Side-chain substitutions in a minibinder against bacterial RidA

The binder covers a largely helical surface of the bacterial enamine deaminase RidA. Alanines, leucines and threonines form a patch suited to close packing, with histidines and several acidic side chains around it. The binder is a 64-residue miniprotein that meets this surface with its strands, helices and loops.

Target sequence: MTTTTAPLPVNPDSWTVPLGYDQGQLRTGPLALLTVAAQASVDEEGRLVHDGDVAAQLALALTNLERVLAAAGMSAADLASLRVFTTDLVALDDVWDTLVEHLAETGARPPTTVLEVSRLSVPGVVCIEALAARPLP

Starting binder sequence: SFSAYRQWLRANGYRIFLRPENGALEIRLPDGTVHRFSVYDPAELARSRALREEIRAKFEASQQ

In silico complex, binder last:
């Protein structure tokens, strides 16, 4: 269709439904695109907060992500893609539902990748990289 | 599907959820009260960790 600027969910399968995200999303037309570097559990000075607490680190990292969105005039509803990196996927899995519930409340359902890695270059044990997009007027 | 712990939380009236718009982690208890912990305050999050550990211990006891 020629007029929609909202993302169209693209789900040839159903396996991502309980995970809380779409397999893909199609956006058409001109967009404002925001690329967001990996956000971590840090204060305004870049110092690690909540050492030893993966759930608290995820909470602050997500809060920092949404602060970047807000600074660009966007919100979690504008999320187009998420990548979550952690050094301890087991610990992250214990709190995964809290992220899924948050994303479900926003309605965004961004296609999401979660990976365990040996080491992060940012402080802590979890970080979140994102894209956000909003139609241009 | 959900893990046994996550299913148990819901069945027993517990919720652990994020409020990034408010900079908070929140825990709902079975009596319906909601405790809010600021992500900017390590002492508050330490209290939330203690509560989360207490809730997990109840789950583990229920599995015996």

All structures and changes in binding described here are computed predictions, not measurements. Each step makes one substitution in the running best, which at first is the starting binder.

1. Q: Is changing binder Gly23 to Ala predicted to improve binding, or is it a liability? A: It improves predicted binding, and Ala23 is carried forward. This loop residue only grazes target Thr63 before and after, so the contacts do not explain the gain. Glycine is unusually flexible, and replacing it may steady the loop.

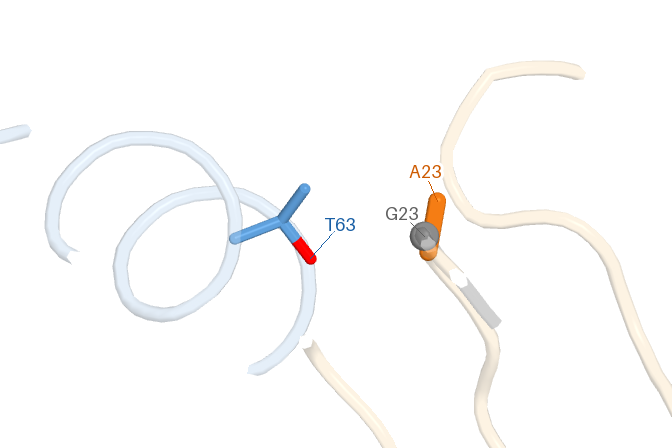
Binder Gly23 to Ala beside target Thr63, with the old residue in gray, the new one in orange and the target's in blue. Each close-up shows one of several predicted models, with close polar atoms joined by dashes; a bond that most other predictions lack is treated as absent in the text.

2. Q: Does changing binder Leu18 to Tyr leave predicted binding intact? A: No, it impairs it, and Leu18 stays. From the first strand, leucine nestles against target Leu58, Ala59, Leu62, Thr98 and Leu99. Tyrosine keeps target Ala59 and Leu62, reaches His102 and hydrogen-bonds to Thr63, but loses the others, and nearby binder contacts shift. The larger, polar-tipped ring probably fits this greasy patch less well.

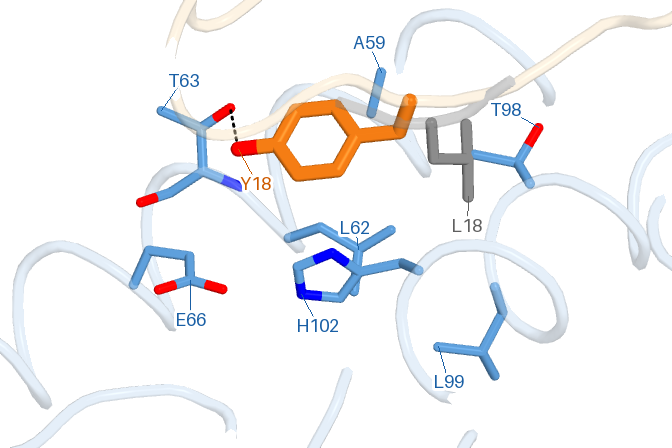
Binder Leu18 to Tyr, with target Ala59, Leu62, Thr63, Thr98, Leu99 and His102.

3. Q: Relative to the running best, would changing binder Arg49 to Gln be expected to raise or lower binding? A: Lower it, most likely, so Arg49 stays. Both side chains reach from the second helix to hydrogen-bond with the backbone of target Gly52 and rest against Asp53. The contacts show no difference, but losing a positive charge beside that aspartate may be the cost.

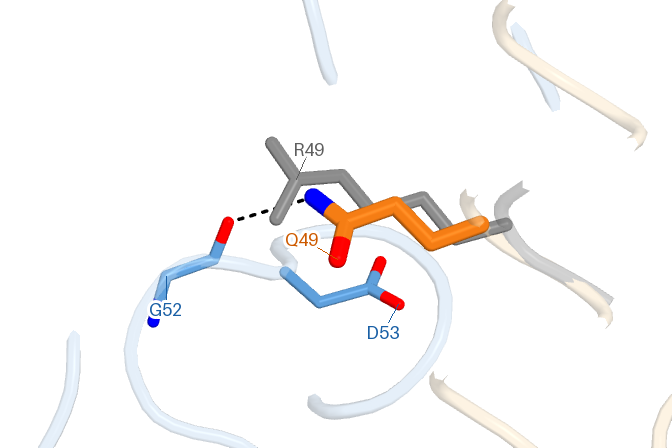
Binder Arg49 to Gln, with target Gly52 and Asp53.

4. Q: Where does the binder's Arg15 to Glu variant land relative to the running best? A: Below it in the predictions, so Arg15 stays. Arginine on the first strand forms a salt bridge with target Glu101, whereas glutamate finds no lasting partner. Reversing the charge probably trades attraction for repulsion along this acidic stretch.

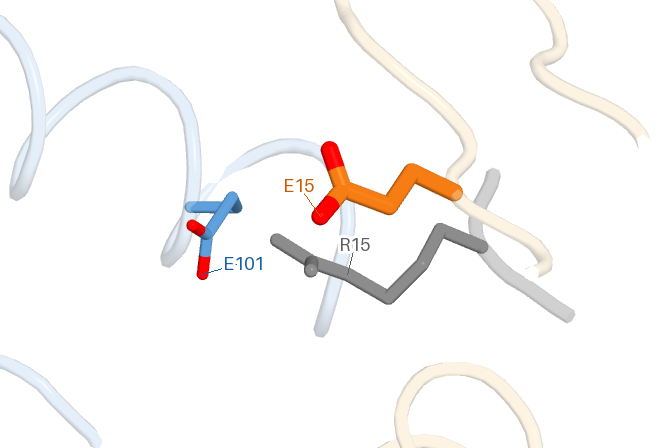
Binder Arg15 to Glu, with target Glu101.

5. Q: Compare the binder's Leu45 to Ile variant with the running best: which is predicted to bind more tightly? A: The variant, and Ile45 is carried forward. Leucine on the second helix lies against target His50 and Ala56, while isoleucine touches only His50. Since no contact is added, shape is the likelier reason: isoleucine branches closer to the backbone and may sit more comfortably here.

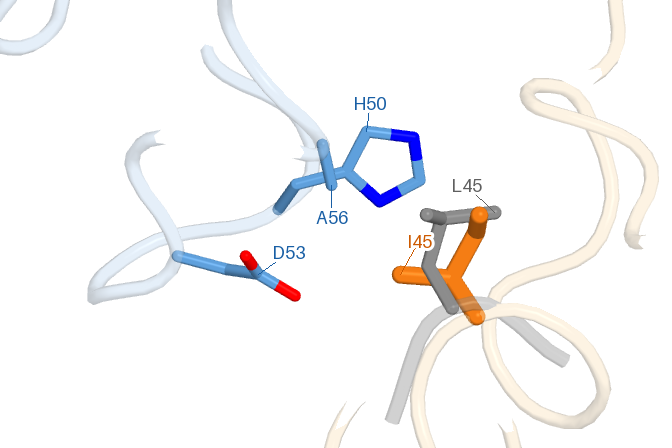
Binder Leu45 to Ile, with target His50, Asp53 and Ala56.

6. Q: Does changing binder Leu25 to Phe improve modelled binding, or is it a liability? A: It is a liability, and Leu25 stays. Leucine on the second strand covers target Ala55 and Ala59, but phenylalanine keeps only Ala55. A rigid ring may be less able to follow the helix surface formed by these small side chains.

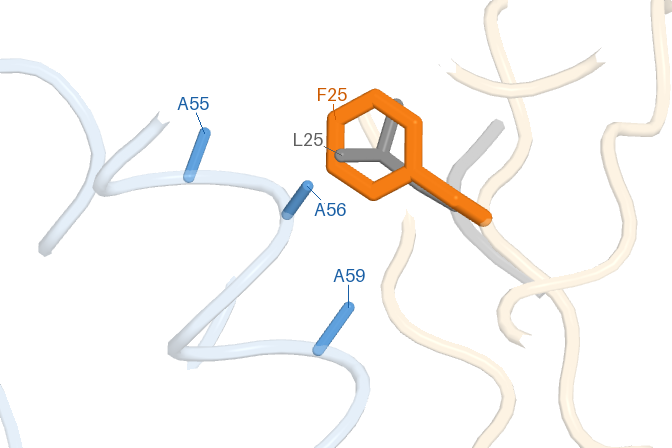
Binder Leu25 to Phe, with target Ala55, Ala56 and Ala59.

7. Q: Does changing binder Glu21 to His leave predicted binding intact? A: Yes, essentially untouched, and the running best keeps Glu21. This loop glutamate sits near the like charge of target Glu66. Histidine replaces that pairing with a hydrogen bond involving the backbone, and binder Pro20 gains one to target Thr63. These changes look helpful yet bring no clear benefit, perhaps because water already softens the repulsion.

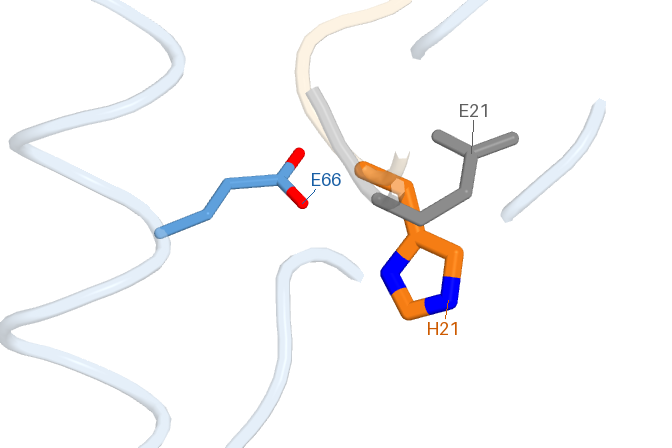
Binder Glu21 to His, with target Glu66.

8. Q: Would changing binder Pro20 to Ser be expected to raise or lower binding relative to the running best? A: Most likely raise it, by a large margin, and Ser20 is carried forward. Proline in this loop leans on target Leu62, Glu66 and His102, whereas serine hydrogen-bonds to target Glu105 through both backbone and side chain. Elsewhere, binder Ser1 gains contact with target Asp93 and Trp96, binder Glu21 leaves target Glu66, and binder Leu18 loses its packing against target Leu58 and Thr98. Serine offers a backbone NH and a hydroxyl that proline lacks, and these may let the whole binder settle differently.

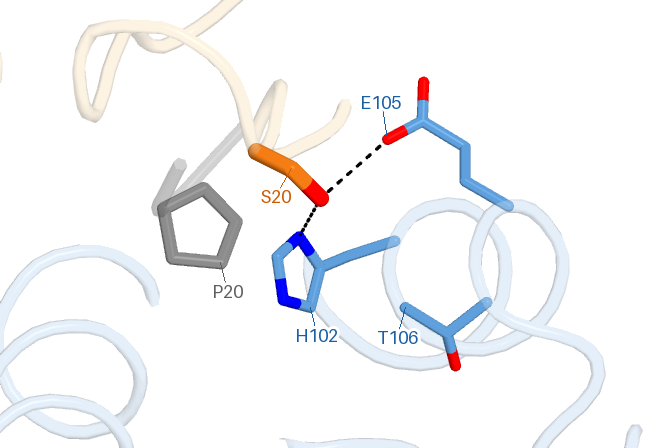
Binder Pro20 to Ser, with the old binder laid onto the new pose beside target His102, Glu105 and Thr106.

9. Q: Where does the binder's Ile45 to Met variant land relative to the running best? A: Far below it in predicted binding, so Ile45 stays. Methionine keeps target His50 and reaches Ala56, as leucine does, while distant binder Ser1 loses its hold on target Asp93 and Trp96. The longer side chain may nudge the binder out of its favored position.

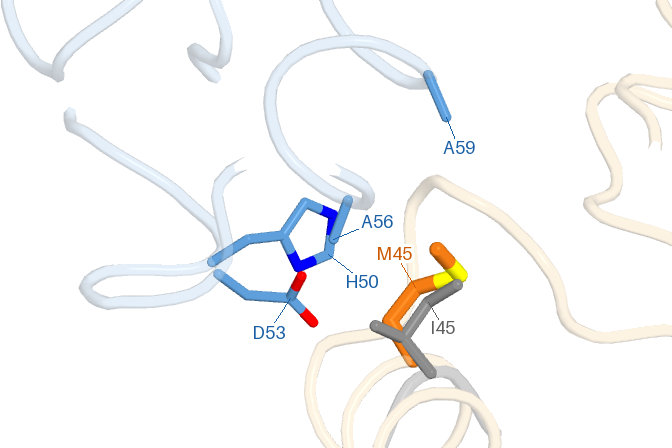
Binder Ile45 to Met, with target His50, Asp53, Ala56 and Ala59.

10. Q: Compare the binder's Arg6 to Asp variant with the running best: which is expected to bind more tightly? A: The running best, so Arg6 stays. Arginine on the first helix forms a salt bridge with target Asp97, lies against Trp96 and hydrogen-bonds to the backbone of Pro18. Aspartate hydrogen-bonds to target Thr98 but puts a negative charge beside Asp97, and binder Ser1, Ser3 and Tyr5 lose some packing. New contacts elsewhere apparently fail to make up for arginine's charge and reach.

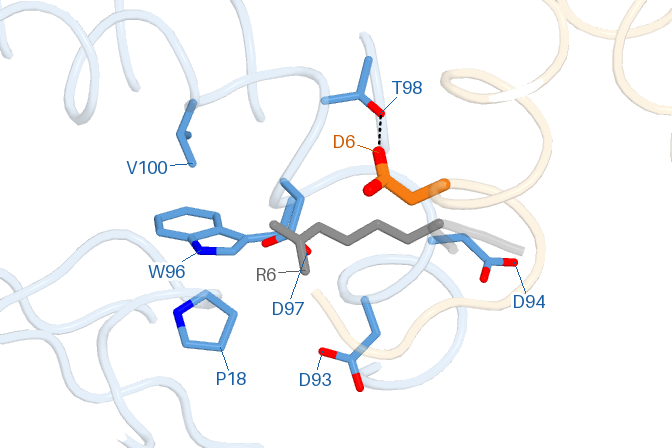
Binder Arg6 to Asp, with target Pro18, Trp96, Asp97 and Thr98.

11. Q: Is changing binder Phe17 to Leu predicted to improve binding, or is it a liability? A: It is a severe liability, and Phe17 stays. The ring on the first strand spans target Thr98 and Glu101, while leucine reaches only Glu101. Neighboring binder Leu18 loses target Ala59 and its backbone-to-backbone hydrogen bond with Thr98, although binder Ile16 gains a backbone hydrogen bond to that threonine. The broad ring probably helps align the strand along the target helix.

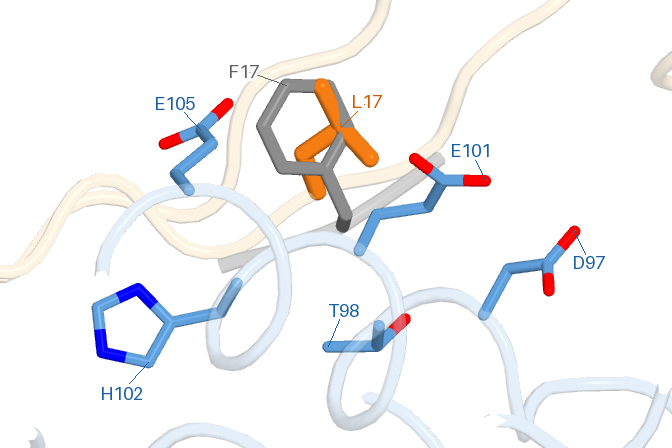
Binder Phe17 to Leu, with target Asp97, Thr98, Glu101, His102 and Glu105.

12. Q: Does changing binder Ser1 to Met leave computed binding intact? A: Yes, virtually unchanged, and Ser1 stays. Serine touches target Asp93 and Trp96 and hydrogen-bonds to the aspartate's backbone. Methionine rests on target Val114 instead, and binder Phe2 picks up target Pro18. The end of the chain seems able to exchange one set of contacts for another at little cost.

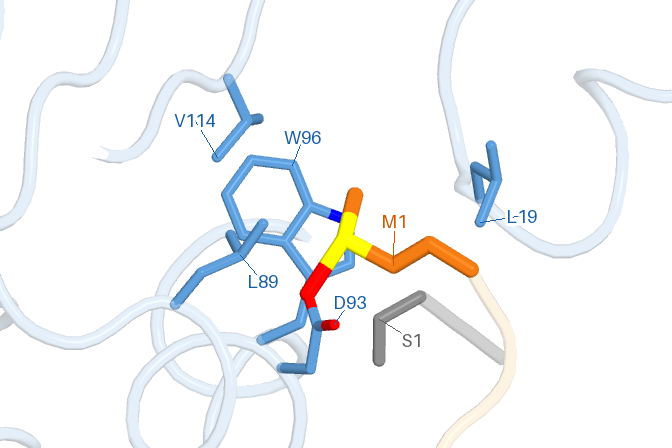
Binder Ser1 to Met, with target Asp93, Trp96 and Val114.

13. Q: Relative to the running best, would changing binder Ile45 to His be expected to raise or lower binding? A: Most likely lower it sharply, so Ile45 stays. Histidine touches target Ala56 as well as His50. Binder Phe2, Ser20 and Val39 gain contacts, while binder Ser1 loses target Asp93 and Trp96. Leucine, methionine and histidine all reach target Ala56 and all trail isoleucine, which suggests that a compact fit matters more here than extra reach.

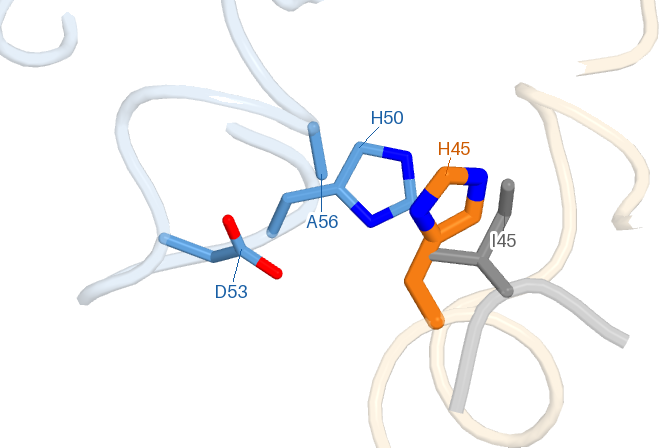
Binder Ile45 to His, with target His50, Asp53 and Ala56.

14. Q: Where does the binder's Tyr5 to Ser variant land relative to the running best? A: Far below it in the predictions, so Tyr5 stays. Tyrosine on the first helix presses against target Asp94, which serine scarcely reaches. Binder Ser1 also loses its contacts, although binder Ser20 and Val39 gain some. The ring's bulk probably supports this end of the interface.

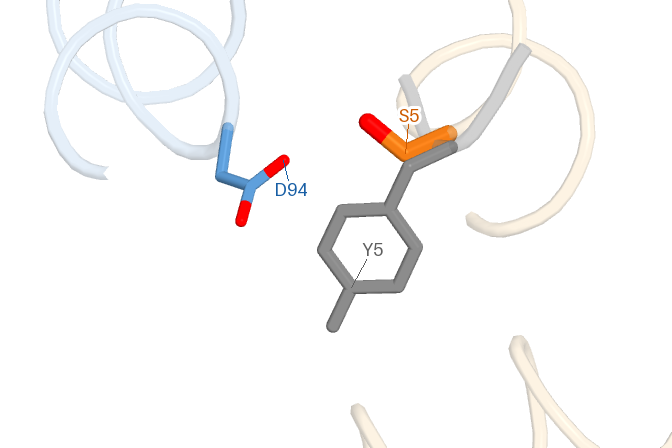
Binder Tyr5 to Ser, with the old binder laid onto the new pose beside target Asp94.

15. Q: Compare the binder's Leu18 to Tyr variant, now made alongside Ser20 and Ile45, with the running best: which is predicted to bind more tightly? A: The running best, by a wide margin, so Leu18 stays. Leucine now lies against target Ala59, Leu62 and His102, with backbone hydrogen bonds to Thr98 and His102. Tyrosine keeps that packing and again hydrogen-bonds to target Thr63, but the backbone bonds disappear, as do the contacts of binder Ser1. As in step 2, the ring seems a poor fit, and here it may displace the strand.

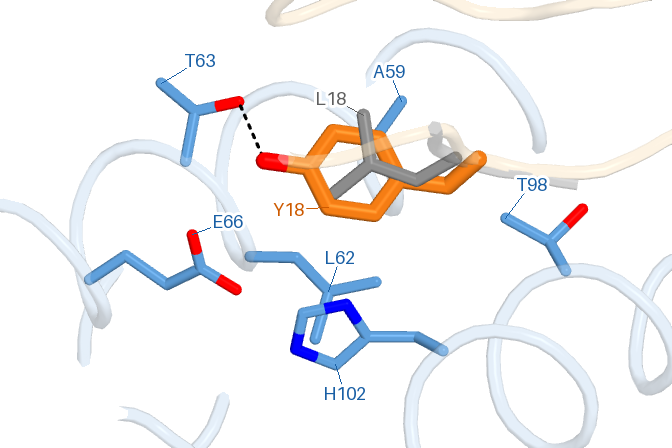
Binder Leu18 to Tyr, with target Ala59, Leu62, Thr63, Thr98 and His102.

16. Q: Does changing binder Ser1 to Thr improve predicted binding, or is it a liability? A: Neither; it is neutral, and Ser1 stays. Threonine still touches target Asp93 but loses the hydrogen bond to its backbone and the contact with Trp96. Together with step 12, this suggests that those contacts contribute little, so their loss is unlikely by itself to explain the large drops in other steps.

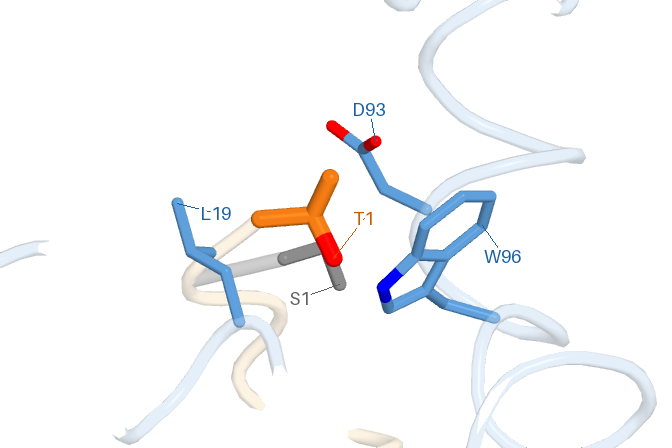
Binder Ser1 to Thr, with target Leu19, Asp93 and Trp96.

17. Q: Does changing binder Ala23 to Tyr leave modelled binding intact? A: Yes, about as it was, and Ala23 stays. Where alanine only brushes target Thr63, tyrosine lies against Thr63 and Glu66 and hydrogen-bonds to the latter. Meanwhile, binder Val39 loses target Ala59. The changes may cancel, or the main benefit at this position may come simply from replacing glycine.

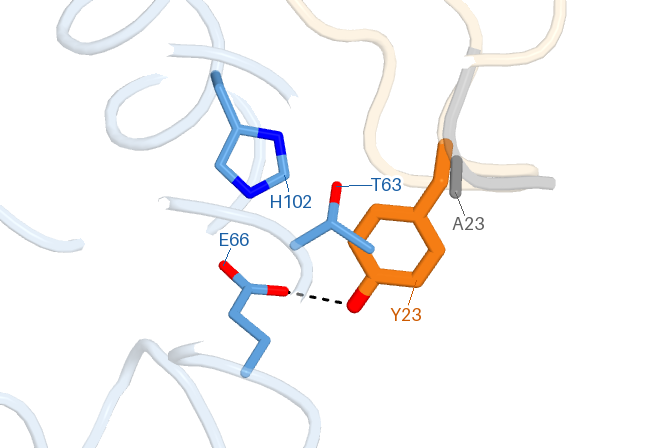
Binder Ala23 to Tyr, with target Thr63, Glu66 and His102.

The best design overall comes from step 8 and carries Gly23 to Ala, Leu45 to Ile and Pro20 to Ser. It is predicted to bind far better than the starting binder, and its interface is modelled with confidence.

Final binder sequence: SFSAYRQWLRANGYRIFLRSENAALEIRLPDGTVHRFSVYDPAEIARSRALREEIRAKFEASQQ

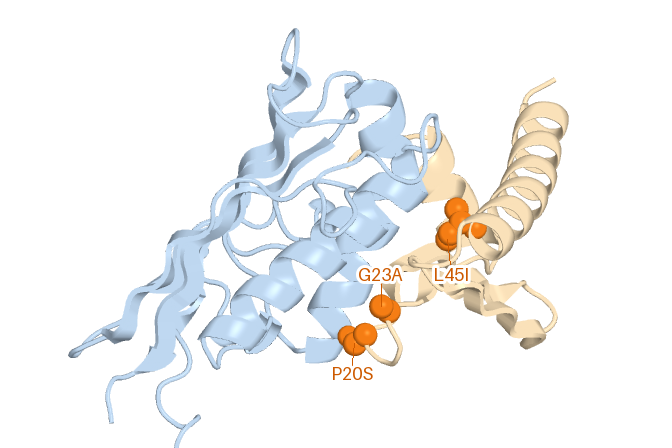
The whole final complex, with the target in pale blue, the binder in pale orange and the side chains of binder Ser20, Ala23 and Ile45 as orange spheres.

Against this target, the predictions favor closely fitted side chains. The binder's first strand does best with an aromatic Phe17 over target Thr98 and Glu101, and an aliphatic Leu18 against target Ala59, Leu62 and His102. Binder Tyr5 supplies bulk against target Asp94, binder Leu25 suits the alanine patch, and binder Ile45 gives a compact, branched fit against target His50. In the binder's loop, the predictions favor a serine at position 20 that can hydrogen-bond to target Glu105, and alanine or tyrosine over glycine at 23.

They also favor positive charge facing the acidic residues: binder Arg6 at target Asp97, binder Arg15 at target Glu101, and binder Arg49 by the target loop holding Gly52 and Asp53. Binder Arg10, Arg19, Arg52 and Arg56 form salt bridges too, though no step tests them. Binder positions 1 and 21 tolerate the substitutions tried.

The predictions disfavor removing the tested arginines' charges, shrinking the rings at binder positions 5 and 17, placing aromatic rings at 18 or 25, and using leucine, methionine or histidine at 45. An added contact is not enough to make a substitution favorable, especially when it disturbs the strand's backbone hydrogen bonds to the target.